The target was a copper-binding protein from Pseudomonadota.

Target sequence, possibly one domain of the protein: MPRTVIVATALALSLPIATTHAETSKATTARKADLADRVAGTYKGAVISDARGSSRDNVTITVTRVSANKVEIKSAYARIPTVTIPLEKAMDAILAARGPHVFLLDTVRSPDRLDLTIDDASWSGTRVSIHAPK

Starting nanobody, numbered sequentially along the chain: EVQLQASGGGLVQAGGSLRLSCAASRSVSSFRYSGWYRQAPGKQRELVASILSSGSTAYPDSVKGRFAISRDNAENTVYLQMNSLKPEDTAVYYCNTITRGLRFFWGQGTQVTVSS

The predicted pose of the binder on its target:
Amino acid sequence: MPRTVIVATALALSLPIATTHAETSKATTARKADLADRVAGTYKGAVISDARGSSRDNVTITVTRVSANKVEIKSAYARIPTVTIPLEKAMDAILAARGPHVFLLDTVRSPDRLDLTIDDASWSGTRVSIHAPK
Amino acid sequence: EVQLQASGGGLVQAGGSLRLSCAASRSVSSFRYSGWYRQAPGKQRELVASILSSGSTAYPDSVKGRFAISRDNAENTVYLQMNSLKPEDTAVYYCNTITRGLRFFWGQGTQVTVSS
């Protein structure tokens, strides 16, 4: 896995040793937080409309960092499949700049509100927990 | 369905100005995000201006102070005013939007050519 902790200048540290998760994570140089770190978390919201015209309150979306500026979107709602979305920054917004998915978060006016569209299912919600940067 | 029609491109001398228009088939006041992007041959598409439903605008340093994005609700149009144009601004310019229904739409490109 070339990932869970990326970006290394491994200075005075001897190279990785077989260790517990906590020690391995702390022994590597903490990487700079990126766009995926800034938006990661659990969001509670609602499906506004899906591909069949349905709506549903109380739908939770989990946003998890999978690599630099890239997140996995997961939910239990059948018409929102698990997808990976690369993110771009447009100054005050974090968004997916290309289709087919919509990801939009306004970092200034509503930094905890997330708008998504995946497979024509549109969802909006508010972050209820923030993951620490990895 | 939202259709976006970008226009206003053309040939202009360095130092000149152009105003690009992105006419929308639905009210622009309902858009959550609108952006102008450009793509020069052999290069990746880059953002040059964005406007959020809050009215907040943003620009990269390469065009800040020269380009201005705005919305005109009466004309259902998003504009890009480009001043002090340089040859490196030569590109195909595209507009896009995320609607209130959270759908992503792109307009066709309009060519801007800045001669020295």
């Amino acid at each position: 896995m070339p990932r869970t902790v990326i970006v290394a200048t491994a200075l005075a540290l001897s190279l990785p040793i077989a260790t517990t998760h906590a020690e391995t994570s702390k022994a590597t140089t903490a990487r700079k937080a990126d766009l995926a770190d800034r938006v990661a978390g659990t969001y509670k919201g609602a499906v506004i409309s899906d591909a069949r015209g349905s709506s549903r309150d109380n739908v939770t979306i989990t946003v998890t960092r999978v690599s630099a500026n890239k997140v996995e979107i997961k939910s239990a709602y059948a018409r929102i499949p698990t997808v990976t979305i690369p993110l771009e920054k447009a100054m005050d917004a974090i968004l997916a700049a290309r289709g087919p998915h919509v990801f939009l978060l306004d970092t200034v006016r509503s930094p905890d509100r997330l708008d998504l569209t995946i497979d024509d299912a549109s969802w909006s919600g508010t972050r209820v927990s923030i993951h620490a940067p990895k | 369905e939202v259709q976006l029609q970008a226009s206003g491109g053309g040939l202009v001398q360095a130092g000149g100005s152009l105003r690009l228009s992105c006419a929308a088939s639905r009210s622009v006041s309902s858009f959550r995000y609108s952006g102008w992007y450009r793509q020069a041959p052999g290069k990746q598409r880059e953002l040059v201006a964005s406007i959020l439903s809050s009215g907040s605008t943003a620009y990269p340093d390469s065009v800040k102070g020269r380009f201005a994005i705005s919305r005109d609700n009466a004309e259902n149009t998003v504009y890009l005013q480009m001043n002090s144009l340089k040859p490196e601004d030569t590109a195909v310019y595209y507009c896009n939007t995320i609607t209130r229904g959270l759908r992503f739409f792109w307009g066709q490109g309009t060519q801007v050519t800045v001669s020295s």

All structures and outcomes described here were computed, and none has been tested experimentally.

The first round made three substitutions in the nanobody: Tyr33 to Val in CDR1, and Asn96 to Glu and Leu102 to Met in CDR3. The starting design had no reliable placement on the target, so none of the old residues had a known partner. Predicted affinity was lower, and the starting design remained the parent. The variant also failed to settle into a defined position, which left no contacts to explain the decline and no way to divide it among the substitutions.

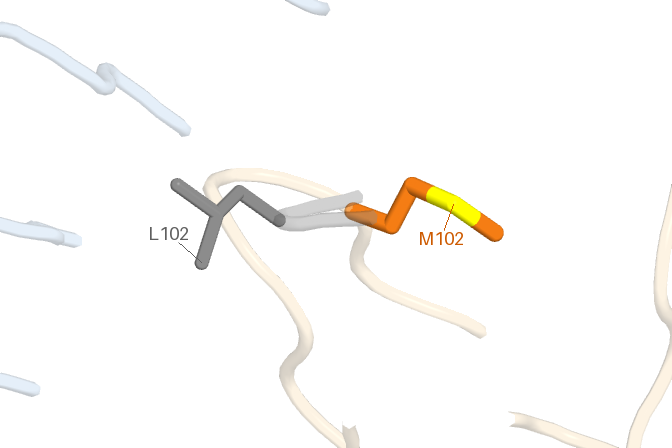
Leu102 to Met, with the old binder laid onto the new pose and no target residue near enough to draw; close-ups show the old side chain in gray, the new one in orange and target residues in blue. Only one of the repeated predictions is pictured each time, with dashes for its possible hydrogen bonds; the text counts only contacts that most of the models share.

Round two, again from the unplaced starting design, combined Arg32 to Lys in CDR1, Tyr59 to Trp in CDR2 and Phe104 to Ser in CDR3. Together they were expected to enhance affinity greatly, and this variant became the parent. There was now a well-defined interface. Lys32 lay against the target's Leu104 and formed a salt bridge with its Asp115, a natural use of a side chain with a greasy stem and a charged tip. The binder's Ser104 made a hydrogen bond to the backbone of target Ala97, while Trp59 only grazed target Met91. The lysine and serine looked the likelier contributors, but this round alone could not assign the credit.

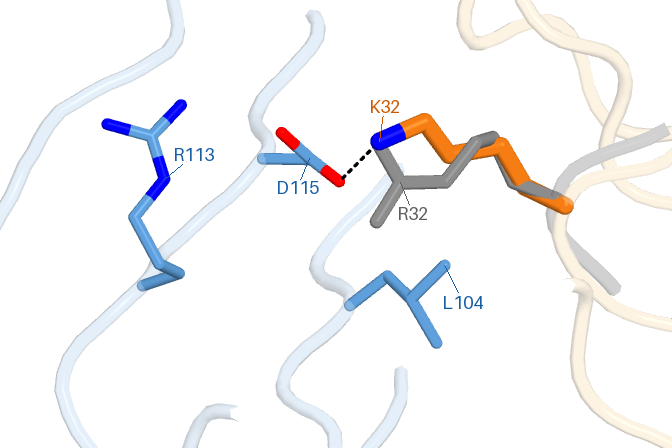
Arg32 to Lys, shown with target residues Leu104, Arg113 and Asp115.

Round three changed Tyr33 to Gly, removing a CDR1 ring that rested on the target's Ala90 and Leu95. This was predicted to be severely damaging, and the parent was kept. The nanobody no longer had a dependable position on the target. Alanine and leucine offer a nonpolar surface that an aromatic ring can cover well, and glycine probably left it bare while also loosening the backbone.

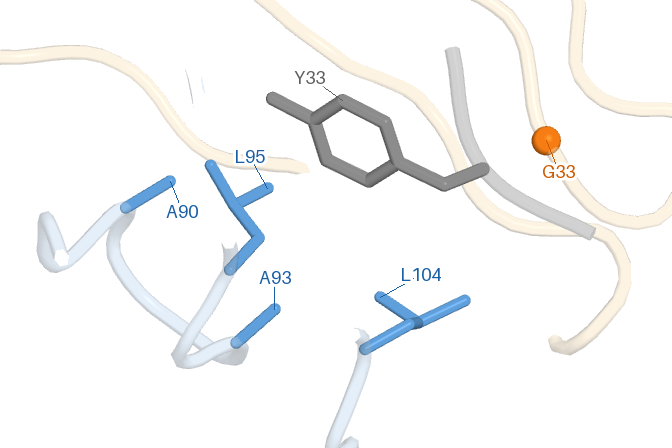
Tyr33 to Gly, with Ala90, Ala93, Leu95 and Leu104 of the target.

In CDR2, Leu52 packed against target Asp92, Ala93 and Asp106, and round four changed it to Pro. Predicted affinity fell, so the substitution was dropped. Proline kept only a glancing contact with Asp106. Its ring folds back onto the backbone, and it presumably lacked the reach to fill the space that leucine had occupied.

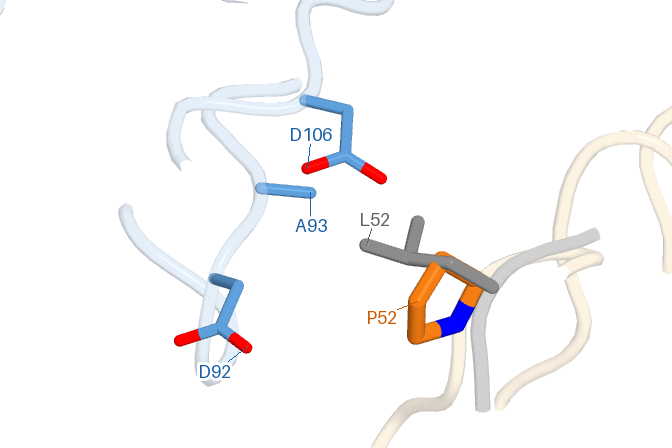
Leu52 to Pro, beside the target's Asp92, Ala93 and Asp106.

Round five tried Gly101 to Tyr in CDR3, where the glycine's backbone was hydrogen-bonded to target Ser122. The substitution was predicted to be tolerated, with affinity about the same, and the parent stayed as it was. Tyrosine kept that bond, as a main-chain interaction allows, but its ring found no partner. Elsewhere, the binder's Leu52 lost its packing against target Asp92. Position 101 seemed to contribute through its backbone, with room for a large side chain but no evident use for one.

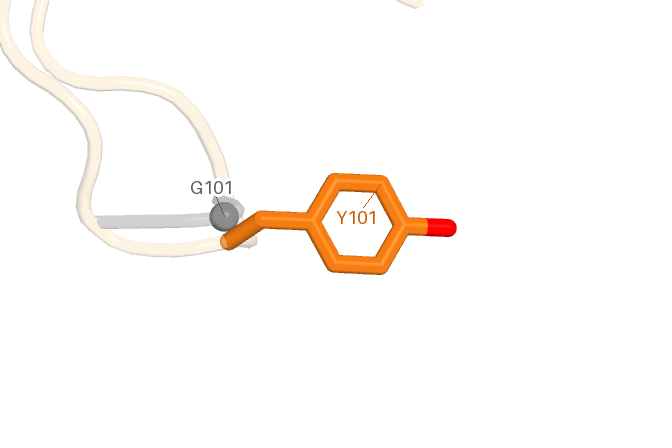
Gly101 to Tyr, with no target residue close enough to be drawn.

Round six changed Leu52 to Ser, again replacing the side chain that lay against target Asp92, Ala93 and Asp106. Predicted affinity was far lower, and leucine stayed. Serine made no lasting contact with the target. A hydroxyl might have been thought a good partner for the aspartates, but it was probably too short to reach them, and the leucine's packing went unreplaced.

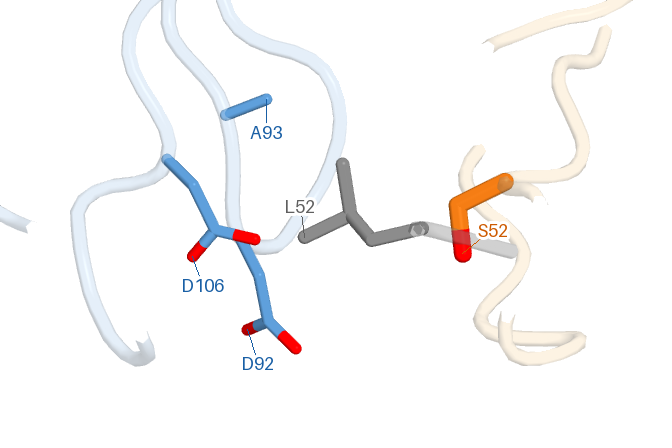
Leu52 to Ser, with target Asp92, Ala93 and Asp106.

Round seven replaced the same packing residue with a small nonpolar one, Leu52 to Ala. This was expected to reduce affinity sharply and was not carried forward. Like serine, alanine had no persistent hold on the target. Since polar and nonpolar short side chains both fared badly, the common fault was most likely size. Proline, which is somewhat larger and had kept a trace of contact, had cost less.

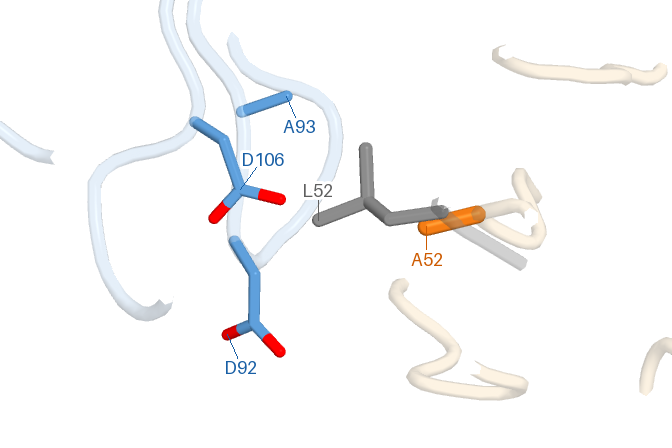
Leu52 to Ala, drawn with the target's Asp92, Ala93 and Asp106.

Round eight made the substitution Lys32 to Leu, at the residue that packed on target Leu104 and paired with target Asp115. It was predicted to be damaging, and the parent kept its lysine. Leucine still lay against Leu104, but the salt bridge was gone. That suggested that the charged tip added something that nonpolar contact alone could not supply.

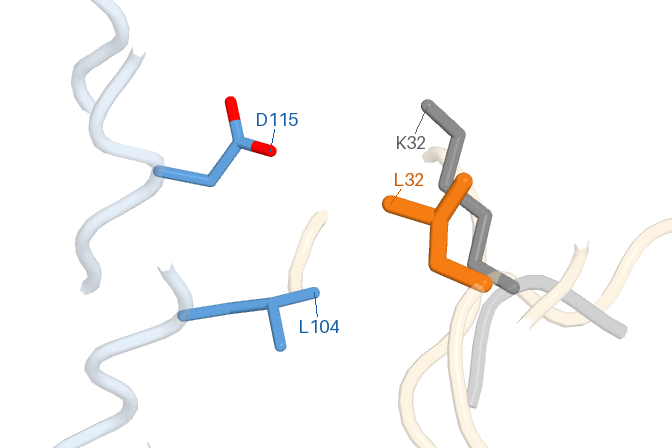
Lys32 to Leu, with the old binder laid onto the new pose and target Leu104 and Asp115 shown.

Round nine changed Lys32 to Arg, putting the starting residue back in the place next to target Leu104 and Asp115. Predicted affinity was lower, so lysine was retained. Arginine preserved both the packing and the salt bridge, and the contacts therefore did not explain the loss. Its broader head may simply have fitted less well. The comparison did isolate one substitution from round two: lysine was favored over arginine here, although the defined interface did not depend on that choice.

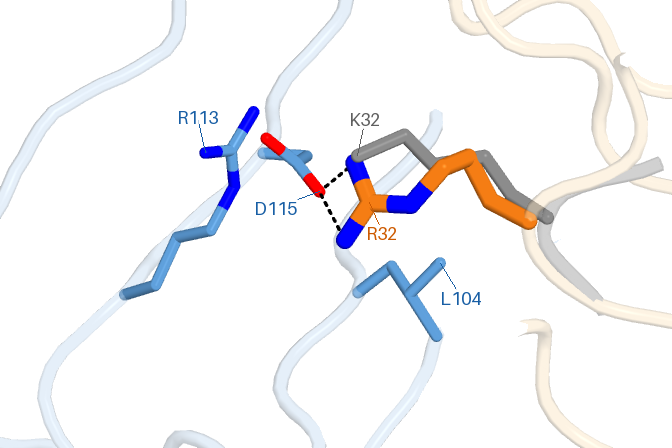
Lys32 to Arg, with the target's Leu104, Arg113 and Asp115.

In round ten the substitution was Tyr33 to Lys, exchanging the ring over target Ala90 and Leu95 for a long, charged chain. The variant had much lower predicted affinity and was set aside. As with glycine, the nanobody could not be placed with any certainty. A side chain of good length was apparently not enough, perhaps because lysine has no flat face and would bring a charge onto a nonpolar patch.

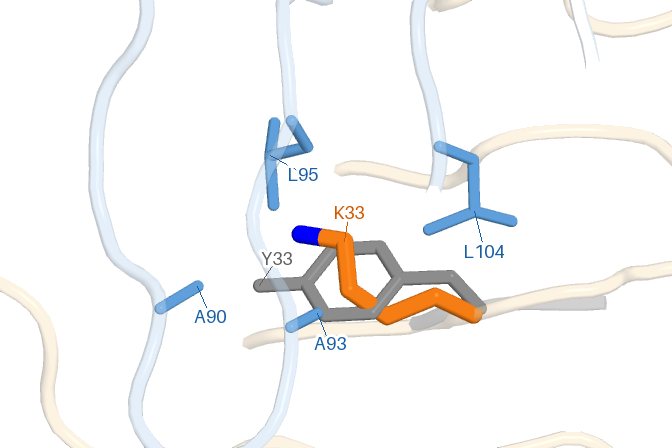
Tyr33 to Lys, with the variant laid onto the earlier design's pose near target Ala90, Ala93, Leu95 and Leu104.

Round eleven changed Ser56 to Leu in CDR2, where the serine was hydrogen-bonded to target Asp92. This was expected to reduce affinity, and the serine was kept. Leucine packed against Asp92 but could not hydrogen-bond to its carboxylate. There were also distant losses around target Ala97: the binder's Ile98 no longer packed on it, and the binder's Ser104 and Trp106 both lost their hydrogen bonds to its backbone. The bulkier residue may have shifted the whole nanobody enough to loosen another part of the interface.

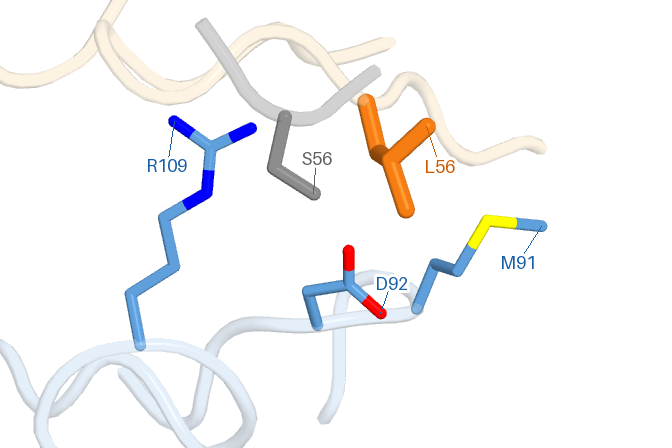
Ser56 to Leu, shown with target Met91, Asp92 and Arg109.

Round twelve tested Lys32 to Trp, putting a large aromatic group where lysine met target Leu104 and Asp115. A steep drop in affinity was predicted, and the parent was unchanged. No reliable arrangement of the complex remained. Loss of the charge was unlikely to be the whole reason, since leucine had also lacked it and still sat on the target. The rigid indole was probably too bulky for the site.

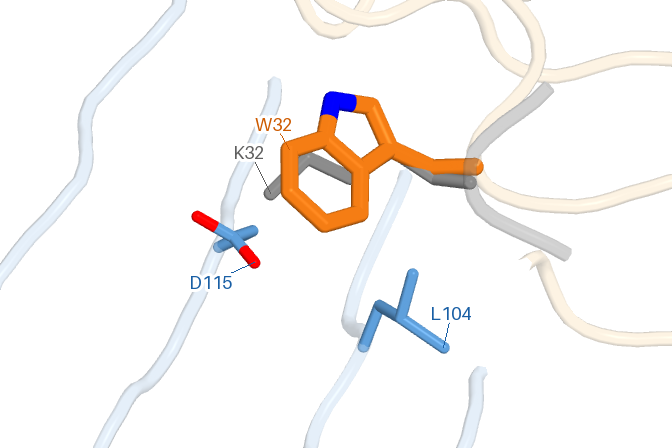
Lys32 to Trp, beside target Leu104 and Asp115.

Round thirteen changed Ser30 to Gly, at a CDR1 position with no consistent contact with the target. The substitution was predicted to be advantageous, and the variant became the new parent. Glycine did not engage the target either, so no direct contact accounted for the gain. It can adopt backbone angles that other residues find difficult, and it may have helped the loop present the nearby Lys32 and Tyr33.

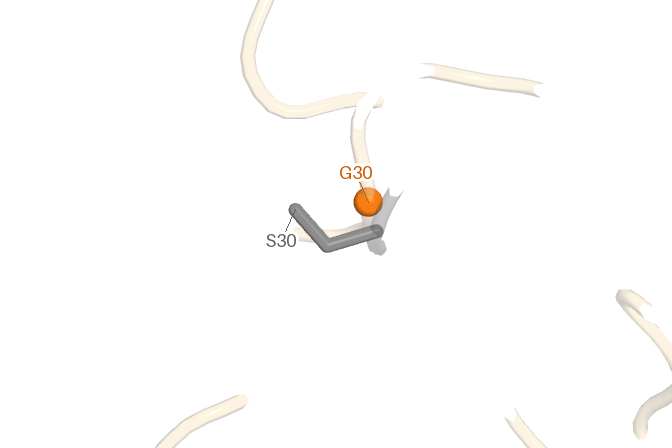
Ser30 to Gly, with no target residue within drawing range.

Round fourteen combined Tyr33 to Leu, Ser54 to Asp and Leu102 to Tyr. In this parent, Tyr33 covered target Ala90, Leu95 and Leu104, and Ser54 in CDR2 hydrogen-bonded to target Asp106 and lay against Arg109. The binder's Leu102 packed on target Asp115 and Ser122, with a backbone hydrogen bond to Thr117. The combination was predicted to be highly damaging and was discarded. The nanobody lost its defined placement, and there were several possible causes. Position 33 had again given up its ring, the new aspartate could have been repelled by Asp106, and tyrosine may have been too large at 102. None could be singled out.

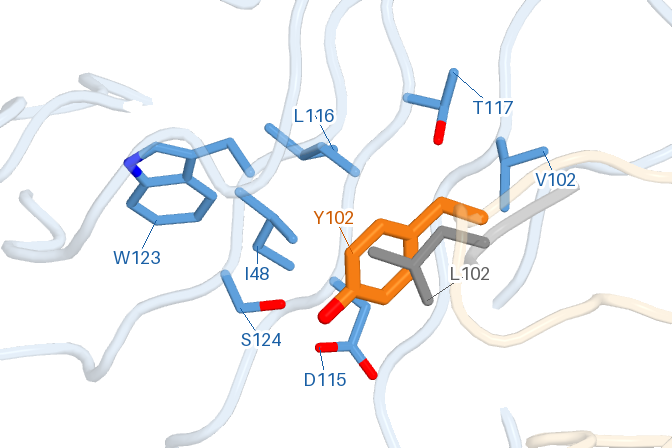
Leu102 to Tyr, with the variant laid onto the earlier design's pose and target residues including Val102, Asp115, Thr117 and Ser124.

Round fifteen made the substitution Lys32 to Ile, once more removing the side chain that spanned target Leu104 and Asp115. Predicted affinity was much lower, and the parent stood. The complex had no trustworthy geometry, a harsher result than with leucine, although that had been tested before Gly30 was introduced. Isoleucine branches right next to the backbone, so it may have crowded the site or strained the loop as well as giving up the salt bridge.

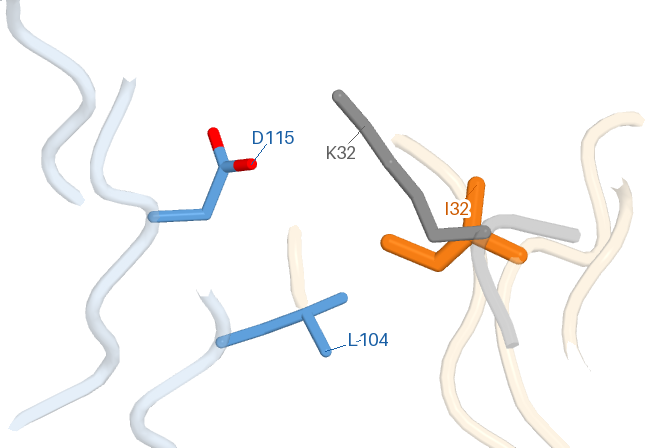
Lys32 to Ile, with Leu104 and Asp115 of the target.

Round sixteen changed Trp59 to Tyr, restoring the starting residue where tryptophan only brushed target Met91. This was expected to enhance affinity, and the variant took over as the parent. Tyrosine touched Met91 just as lightly, so the contacts offered no explanation. The result did suggest that tryptophan had been a passenger in round two, carried along by the substitutions at 32 and 104.

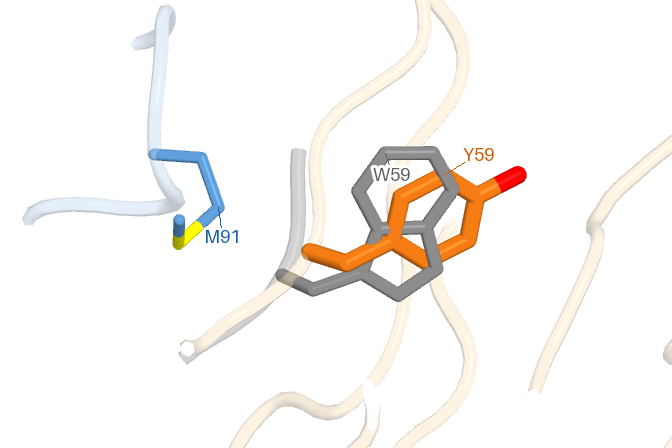
Trp59 to Tyr, next to target Met91.

Round seventeen changed the neighboring Ala58 to Gly, removing a methyl group that packed on target Met91. Predicted affinity was higher, and the substitution was kept. Glycine made only slight contact with Met91, so the gain came despite less packing at this position. Extra room or backbone freedom may have let CDR2 settle more comfortably, though the contacts did not show this.

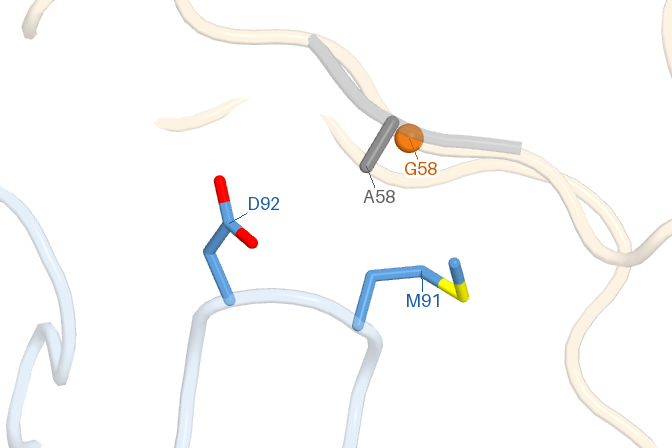
Ala58 to Gly, with the target's Met91 and Asp92.

That variant was the best design overall, with a confidently modelled interface and far higher predicted affinity than the start. It carried Ser30 to Gly, Arg32 to Lys, Ala58 to Gly and Phe104 to Ser.

Its sequence was: EVQLQASGGGLVQAGGSLRLSCAASRSVSGFKYSGWYRQAPGKQRELVASILSSGSTGYPDSVKGRFAISRDNAENTVYLQMNSLKPEDTAVYYCNTITRGLRSFWGQGTQVTVSS

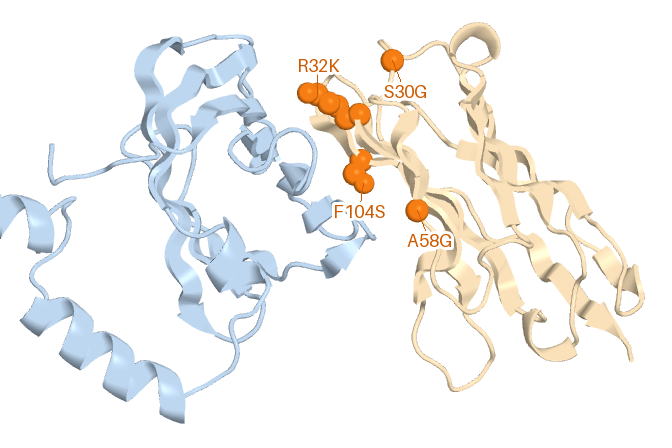
The whole final complex, with the target in pale blue, the binder in pale orange and the side chains that differ from the start as orange spheres.

For this target, the predictions favored a binder with tyrosine at 33 over the nonpolar strand residues Ala90, Leu95 and Leu104, and lysine at 32 lying across Leu104 to reach Asp115. They favored leucine's bulk at 52, against target Asp92, Ala93 and Asp106, and a small hydrogen-bonding serine at 56 for Asp92. Glycine was preferred at 30 and 58, and tyrosine over tryptophan at 59, for reasons the contacts left open.

The rest of the modelled interface was less directly tested. The binder's Gly101 and Leu102 made backbone hydrogen bonds to target Ser122 and Thr117, and its Ile98, Ser104 and Trp106 gathered around target Ala97. Binder Ser54 lay against target Arg109, and framework Leu47 against Ala90 and Met91. Framework Arg45 packed on target Arg98 despite their like charges, a pairing that was never varied. The predictions argued against losing the ring at 33, shortening the side chain at 52, putting a bulky nonpolar residue at 56, or placing an uncharged residue at 32, especially one that was large or branched near the backbone.